A minibinder for archaeal V-type ATP synthase subunit F

A valine at the end of a helix, ringed by nonpolar binder side chains, was the landmark of this site on subunit F of an archaeal V-type ATP synthase. The binder was a helical protein of 79 residues. All structures and outcomes below were predicted by computer, and none was tested in the laboratory.

Target sequence: MMDDKKKFGKIAFIGERELSIGFKLVGIEDVFVSEEKTFPDVLKELYYSGRYGLILVSNTFAGSLDRKFFSMVSTSVSPLVVFVPVKVTGEEEGISDLARRVLGIKIDLGGI

Starting binder: PSRSQKLQAALLLLMFPEMYEALKKRFGNREKVLEFLAEMMDDDEEEFEKQFKETPELSKHKEEYKKKYEIAKERVENE

Co-folded model of the target and the binder:
């Protein structure tokens, strides 16, 4: 499957719909809107799939991972797993501000 | 990597500086981070440029994104 077209694999994002729109607009095709309940299974599937060199994850969901798995992905080299930070105050607004700052999107927290 | 891939990688770093700090910690320098990201981006320059042109819901924030987009282009052209 690894054709010489993508030497390091692909980039994926898992997170809220608002941030997913932002990452898609900067060129990341493989975006996965997820919720706290489903996030651990989605991350595990992508992590072990071997298709990605980088998996970007909304920091909102970090607490839903068991400690052992969190430690493993945080130290992984391939795929590299990076948690996108949120503001210390106003986490929900911080995520919206991040997407807006990057892409200028007014994000409806209840929608795509 | 192609010019389009470098542009997308540079734009990604400018738009998500906290992600860049995490990657820099792992790779040690900017050039390696950019190479890593650029190799994973899609080489479809026409589709990427189209998204900036055809995103009317971003119109009130489009000037800030145009600034960052032009900065990314400048960095790619000067490297």
């Amino acid at each position: 499957m690894m054709d010489d077209k993508k030497k390091f694999g692909k980039i994926a994002f898992i997170g809220e719909r608002e941030l997913s729109i932002g990452f898609k607009l900067v060129g990341i095709e493989d975006v996965f809107v997820s919720e706290e309940k489903t996030f651990p299974d989605v991350l595990k599937e992508l992590y072990y799939s071997g298709r990605y060199g980088l998996i970007l994850v909304s920091n909102t969901f970090a607490g839903s991972l068991d400690r052992k798995f969190f430690s493993m992905v945080s130290t992984s080299v391939s795929p590299l797993v990076v948690f996108v930070p949120v503001k210390v105050t106003g986490e929900e607004e911080g995520i919206s501000d991040l997407a807006r700052r990057v892409l200028g999107i007014k994000i409806d927290l209840g929608g795509i | 990597p192609s010019r389009s891939q470098k542009l997308q990688a540079a734009l990604l770093l400018l738009m998500f500086p906290e992600m860049y700090e995490a990657l820099k910690k792992r790779f040690g320098n900017r050039e390696k981070v950019l190479e890593f990201l650029a190799e994973m981006m899609d080489d479809d320059e026409e589709e990427f440029e189209k998204q900036f042109k055809e995103t009317p819901e971003l119109s009130k924030h489009k000037e800030e994104y145009k600034k960052k987009y032009e900065i990314a282009k400048e960095r790619v052209e000067n490297e």

That valine, target V26, met binder L11, L12, M15 and F48, while nearby target F23 met binder L12 and F16. The binder's second helix lay against target L56, L80, V82 and P85, and its third helix covered target F8 through I11 and L54. Each new design was built from the best so far, called the working design, and compared with it.

1. The swap A22Q replaced an alanine in the binder's second helix that only grazed target V82. Predicted binding improved, and this became the working design. The glutamine rested against V82 and hydrogen-bonded to the backbone of target F83, so its reach and its amide probably both helped. The binder also shifted, bringing its A10 and L14 onto target L103 and its L13 onto target V102.

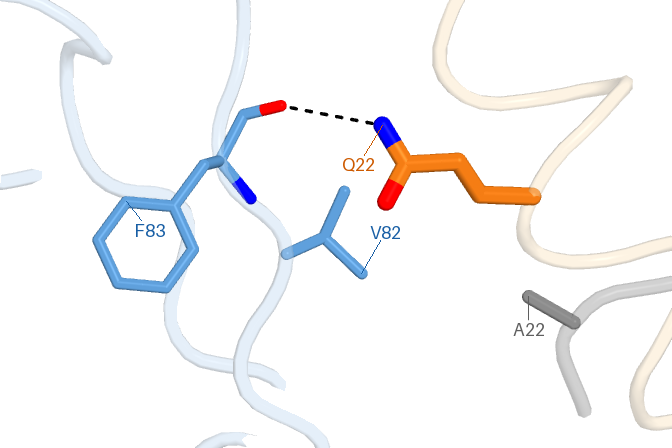
A22Q beside target V82 and F83, with the old side chain in gray, the new one in orange and target residues in blue. Dashes in these pictures mark polar contacts in a single prediction; some don't hold up in repeat predictions, and the text doesn't count them.

2. E18P and E39K replaced glutamates that touched target P85 and F8, respectively. Predicted binding was reduced. Both new residues kept those partners, but the binder moved and its A10, L13 and L14 lost their contacts with target V102 and L103. Either proline's restricted backbone or the reversed charge could have been responsible.

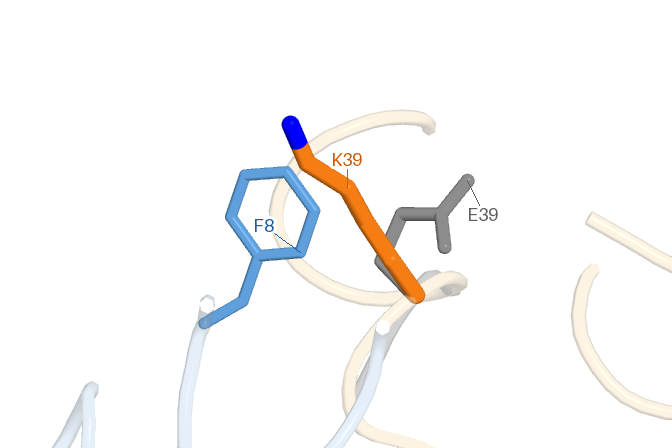
E39K near target F8, with the old binder overlaid on the new pose.

3. Q8V and L12I altered the first helix, where Q8 brushed target V26 and G27, and L12 lay against target F23, V26 and I28. The pair reduced predicted binding. Binder V8 scarcely reached V26, and I12 kept V26 alone. Isoleucine branches closer to the backbone than leucine and may have fitted this patch less well, although its effect was not isolated.

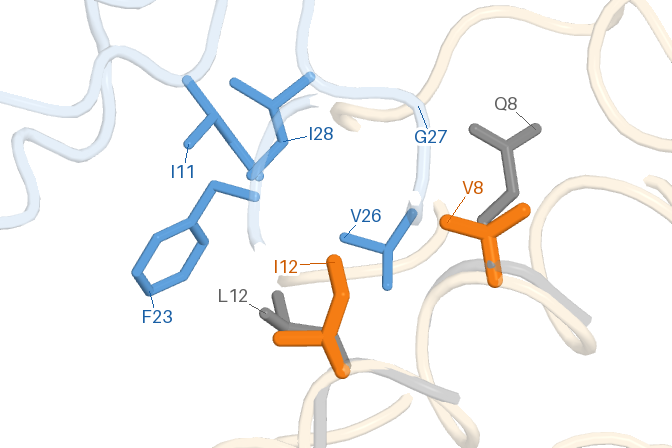
L12I and Q8V among target I11, F23, V26, G27 and I28.

4. Q8R, F27K and R30G came together. Binder Q8 had skimmed target V26 and G27, F27 had rested on target L80, and R30 had lain along target V102, L103 and G104. Predicted binding fell. In a shifted pose, R8 settled on V26, but K27 hardly met L80 and G30 had no stable contact. Binder P17 and Y20 also left target L98 and V102, so lost nonpolar packing was a plausible cause.

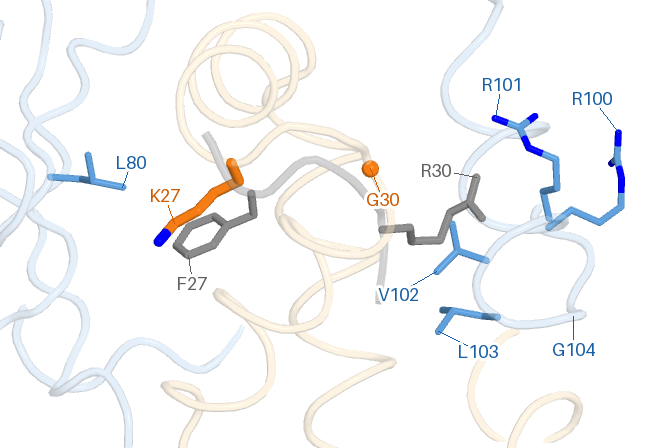
R30G and F27K with target L80 and R100 through G104.

5. M40L replaced a third-helix methionine that spread over target F8 through I11, G53 and L54, with a backbone hydrogen bond to target K6. Predicted binding was essentially unchanged, and the working design kept methionine. Leucine held most of the patch, which may have sufficed, though the L54 contact, the hydrogen bond and binder D42's salt bridge to K6 were lost.

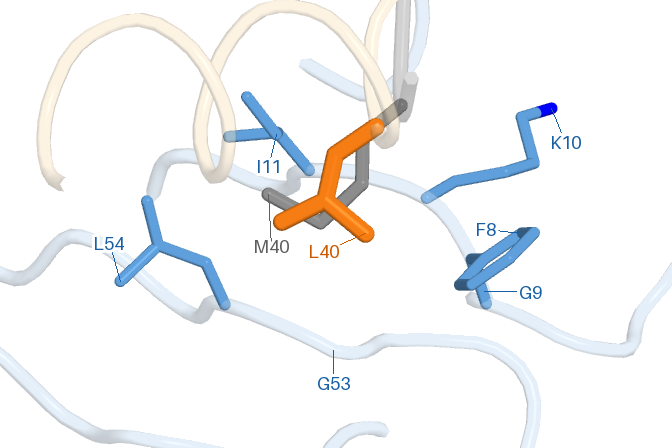
M40L against target F8 through I11, G53 and L54.

6. In the fifth helix, K68R changed a lysine that leaned on target I95. Predicted binding stayed about the same, so the swap was not kept. Arginine touched I95 too, presumably because both side chains offer a hydrocarbon stem below a positive tip.

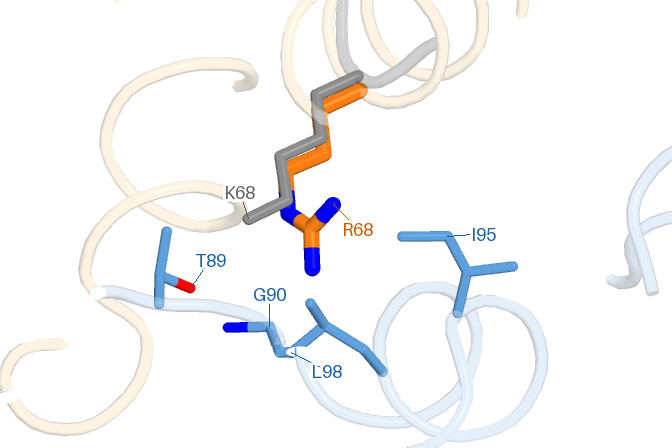
K68R near target T89, G90, I95 and L98.

7. F36W enlarged a third-helix ring seated among target F8, L54 and L80. The result was reduced predicted binding. Tryptophan kept the same neighbors and binder L58 gained target I21, but binder D42, T55 and R75 lost their links to target K6, L25 and L103, respectively. Making room for the larger ring may have disturbed the fit elsewhere.

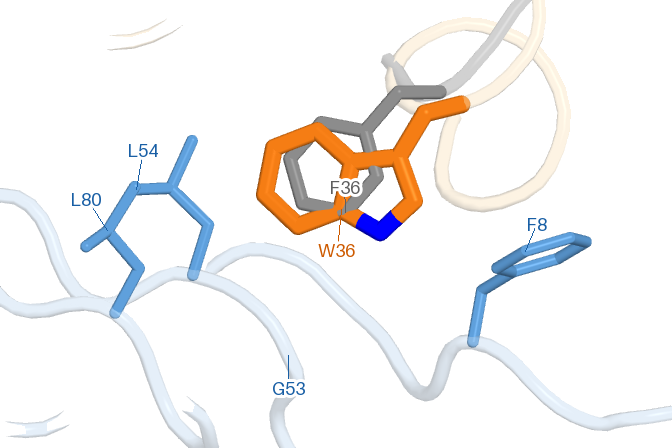
F36W among target F8, G53, L54 and L80, with the old binder overlaid on the new pose.

8. This design combined M15T, E39M and M40L. Binder M15 had touched target G22 and V26, E39 had touched target F8, and M40 had covered the patch around target I11. Predicted binding was sharply reduced. The binder adopted a different pose, with T15 and M39 making no lasting contact and L40 reaching only F8. Since M40L alone had been tolerated, the damage probably came from the other swaps or from the combination.

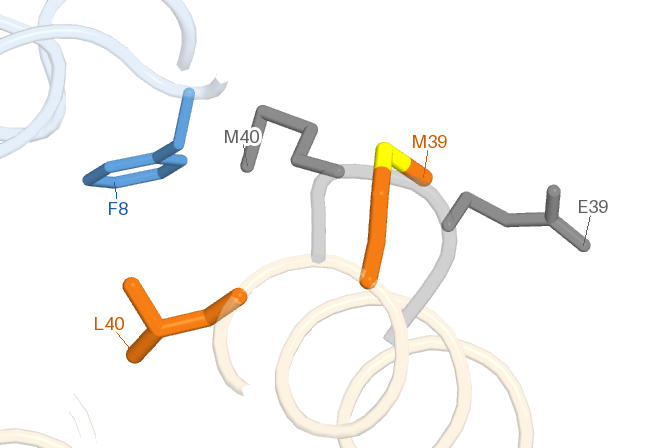
M40L and E39M near target F8, with the old binder superimposed on the new pose.

9. L11M and L14V changed first-helix leucines, the former on target V26 and the latter on target L98 and L103. Predicted binding was reduced. Binder M11 still met V26, but V14 retained only L103, and binder D42 and T55 lost target K6 and L25. Valine may have been too short to span both target leucines, though the methionine could also have contributed.

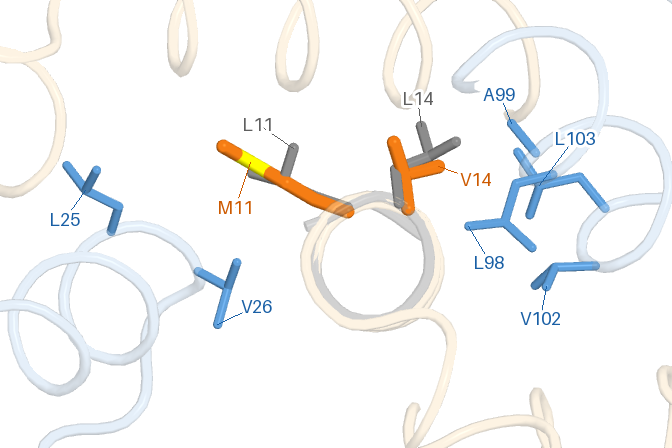
L14V and L11M with target L25, V26, L98, A99, V102 and L103.

10. M40N put a small polar residue in place of the methionine covering target F8 through I11, G53 and L54. This left predicted binding about unchanged and was not carried forward. Asparagine touched only I11, and binder F36 lost target F8, while binder Q8 gained target V26. Methionine's broad footprint apparently contributed less than its size suggested.

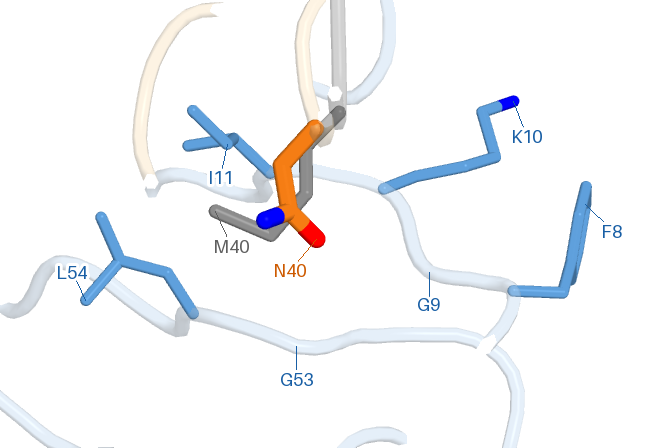
M40N beside target F8 through I11, G53 and L54.

11. F27Y added a hydroxyl to the second-helix ring resting on target L80. There was no real change in predicted binding, and phenylalanine stayed. Tyrosine only grazed L80, and the salt bridge from binder D42 to target K6 disappeared again, suggesting that neither contact was critical.

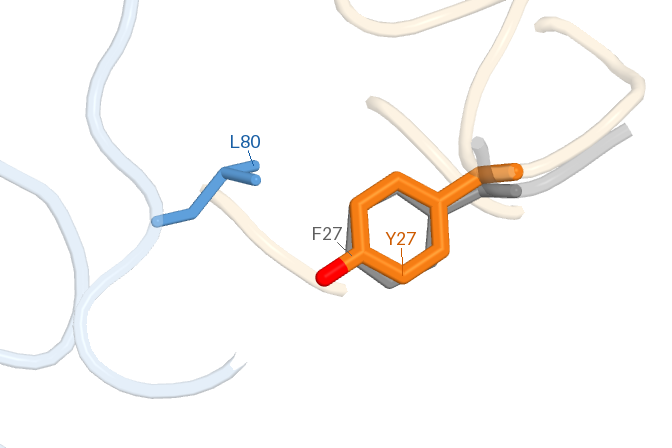
F27Y next to target L80.

12. R26E and L34I replaced an arginine lying on target L80 and a leucine just within reach of target L103. Predicted binding dropped steeply. Binder E26 merely brushed target V77, I34 had no consistent partner, and a shift pulled binder A10, L13 and L14 off target V102 and L103. Losing arginine's long stem or its charge may have unseated the binder, but so might the branched isoleucine in the third helix.

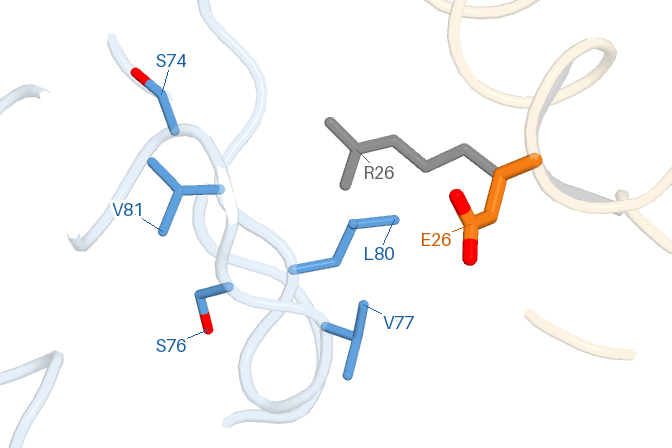
R26E near target S74, S76, V77, L80 and V81.

13. L13I changed a leucine on target V102, and D42P changed a loop aspartate that formed a salt bridge with target K6 but sat close to target E29. Predicted binding improved, and both swaps joined A22Q in the working design. Binder I13 reached target V102 and L103, P42 lay against target G27 and E29, and binder L23 gained target L54. Relief of repulsion between the two acids was a likely benefit, though it could not be separated from the added packing.

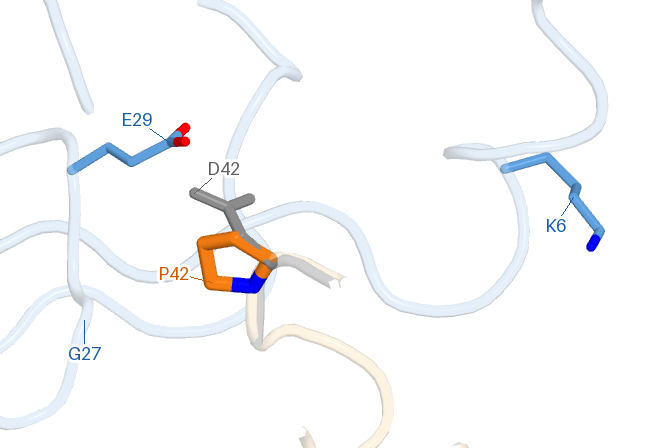
D42P with target K6, G27 and E29.

14. A10E, L11I and R26L were made together. Binder A10 had sat against target L103, L11 against target V26, and R26 now only skirted target S76, V77 and L80. A large reduction in predicted binding followed. Binder I11 kept V26 and L26 rested on L80, but E10 found no stable partner, and the shifted binder lost contacts from I13 to target V102 and L103 and from L14 to target L98. A charge facing a leucine was one plausible cause.

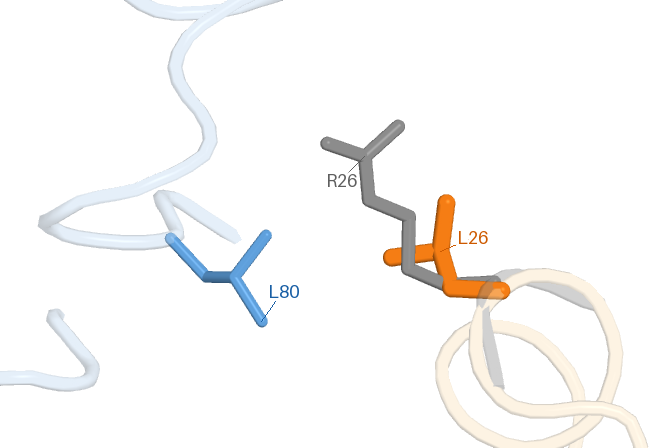
R26L beside target L80, with the old binder overlaid on the new pose.

15. A10Y alone replaced the first-helix alanine that sat against target L103. Predicted binding was greatly reduced. Tyrosine made no lasting contact, the pose shifted, and binder I13 and L14 lost the same partners as in the previous design. Similar losses with glutamate and tyrosine suggested that this position had room only for a small side chain.

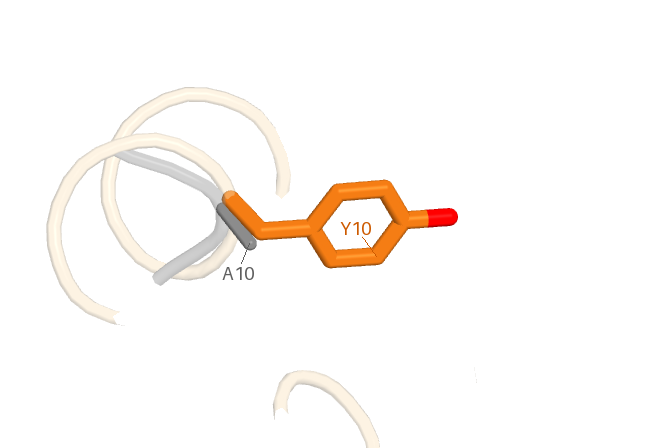
A10Y with the old binder overlaid on the new pose and no target residue near enough to be drawn.

16. Y20D, Q22Y and M41W changed a tyrosine on target V102, the glutamine linked to target V82 and F83, and a loop methionine on target I11 and I28. Predicted binding fell heavily. The binder could not be placed reliably, so no new contacts were available to explain the result. Added charge beside a valine, loss of the glutamine's hydrogen bond and crowding by larger rings were all possible reasons.

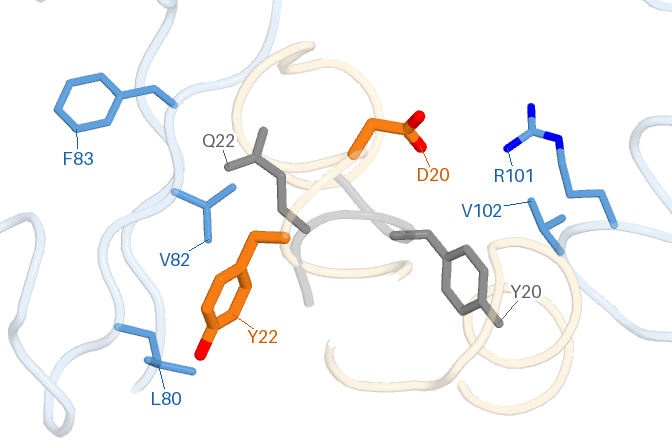
Q22Y and Y20D near target L80, V82, F83, R101 and V102, with the variant placed on the earlier design's pose.

17. R30W and F48W introduced two tryptophans. Binder R30 had lain on target V102 and L103 while hydrogen-bonding to the backbone of target R101 and V102, and F48 had touched target V26. Together they reduced predicted binding severely. Binder W48 kept V26 and bonded to the backbone of target L25, but W30 retained only L103, and binder I13 and L14 came off V102. Tryptophan probably could not replace arginine's bonds at the end of the target helix, although F48W may have shared the blame.

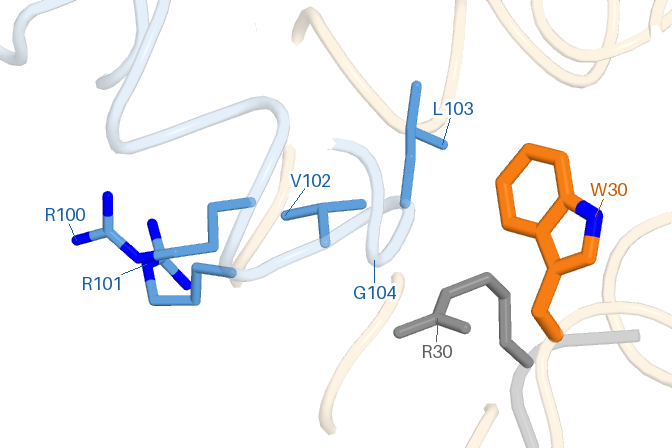
R30W beside target R100 through G104.

18. Q8E and E18R replaced a glutamine now hydrogen-bonded to the backbone of target V26 and a glutamate on target P85. Predicted binding was much reduced. Binder R18 stayed on P85, but E8 only brushed V26, and binder E21 and R30 lost their bonds to target R101, despite a new salt bridge from binder E57 to target R17. Glutamate cannot donate a hydrogen bond as glutamine does, and the added arginine might have repelled R101, so either swap could have mattered.

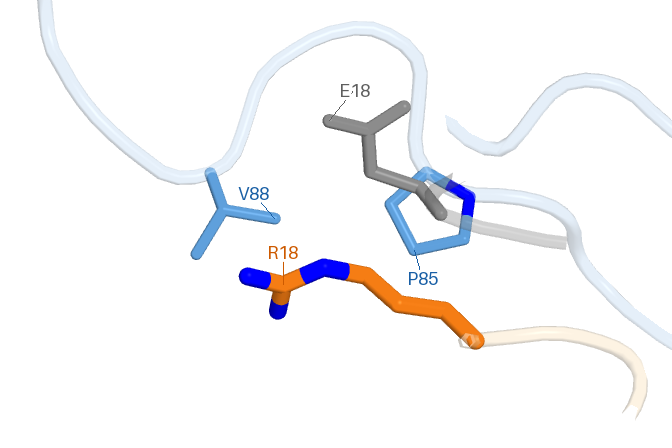
E18R near target P85 and V88.

19. I13L, M19I and P56L changed an isoleucine on target V102 and L103, a second-helix methionine on target L56 and V84, and a fourth-helix proline with no regular partner. Predicted binding improved, and all three swaps were kept. Binder I19 added target F23 to the methionine's contacts, L13 touched only V102, and the new binder L56 grazed target L25. Binder L14, R30 and F48 gained target A99, G104 and G27, respectively, while binder L12 and M15 gave up contacts around target V26. A better overall nonpolar fit seemed likely, but no single swap could be credited.

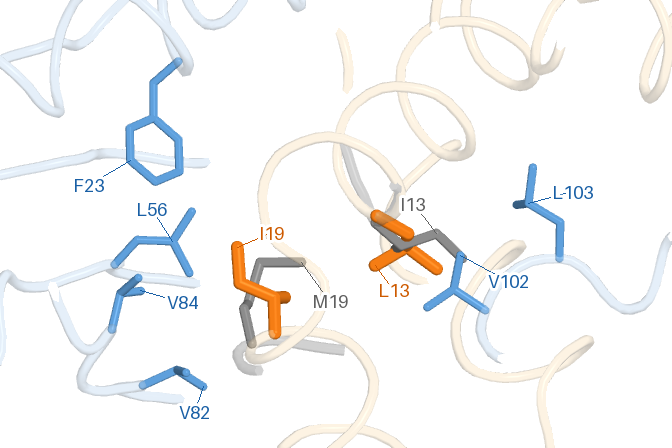
M19I and I13L with target F23, L56, V82, V84, V102 and L103.

Design 19 was the best overall, with a confidently modelled interface and greatly improved predicted binding relative to the start. It carried M19I, A22Q, D42P and P56L, position 13 having returned to leucine.

Final binder: PSRSQKLQAALLLLMFPEIYEQLKKRFGNREKVLEFLAEMMPDDEEEFEKQFKETLELSKHKEEYKKKYEIAKERVENE

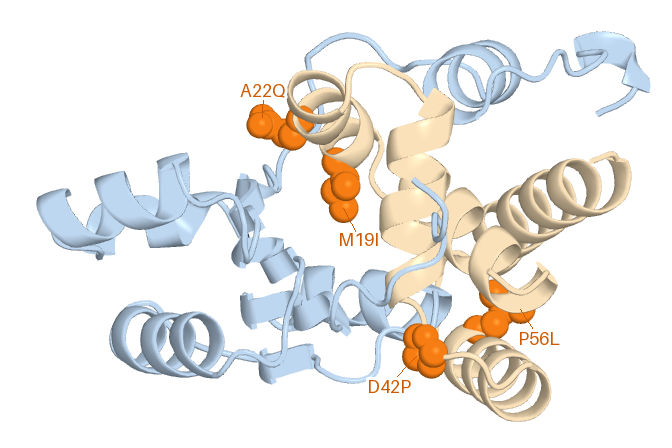
The final complex, with the target in pale blue, the binder in pale orange and side chains that differ from the start as orange spheres.

The predictions favored a binder whose first helix joined two nonpolar target surfaces. Binder L11 and L12 covered the patch around target V26, while A10, L13 and L14 met the helix running from target L98 to L103. Many of the poorest designs lost contact with that helix. Position 10 did best with alanine, position 13 accepted leucine or isoleucine, and designs that replaced leucine at 11, 12 or 14 fared worse, always alongside other swaps.

Along the target's strands, the predictions favored glutamine at binder position 22, an aliphatic residue at 19, and phenylalanine over tryptophan at 36. The best design also kept Q8, R26 and R30, which could donate hydrogen bonds to the target backbone, and placed an uncharged proline at 42 beside target E29, though the evidence for these came from combined swaps. Binder position 40 tolerated leucine or asparagine, and 27 and 68 tolerated close relatives. The changes to avoid, by these predictions, were bulk or charge at 10, a larger ring at 36, and combinations that removed the binder's backbone-bonding side chains or loosened its hold on target V102 and L103.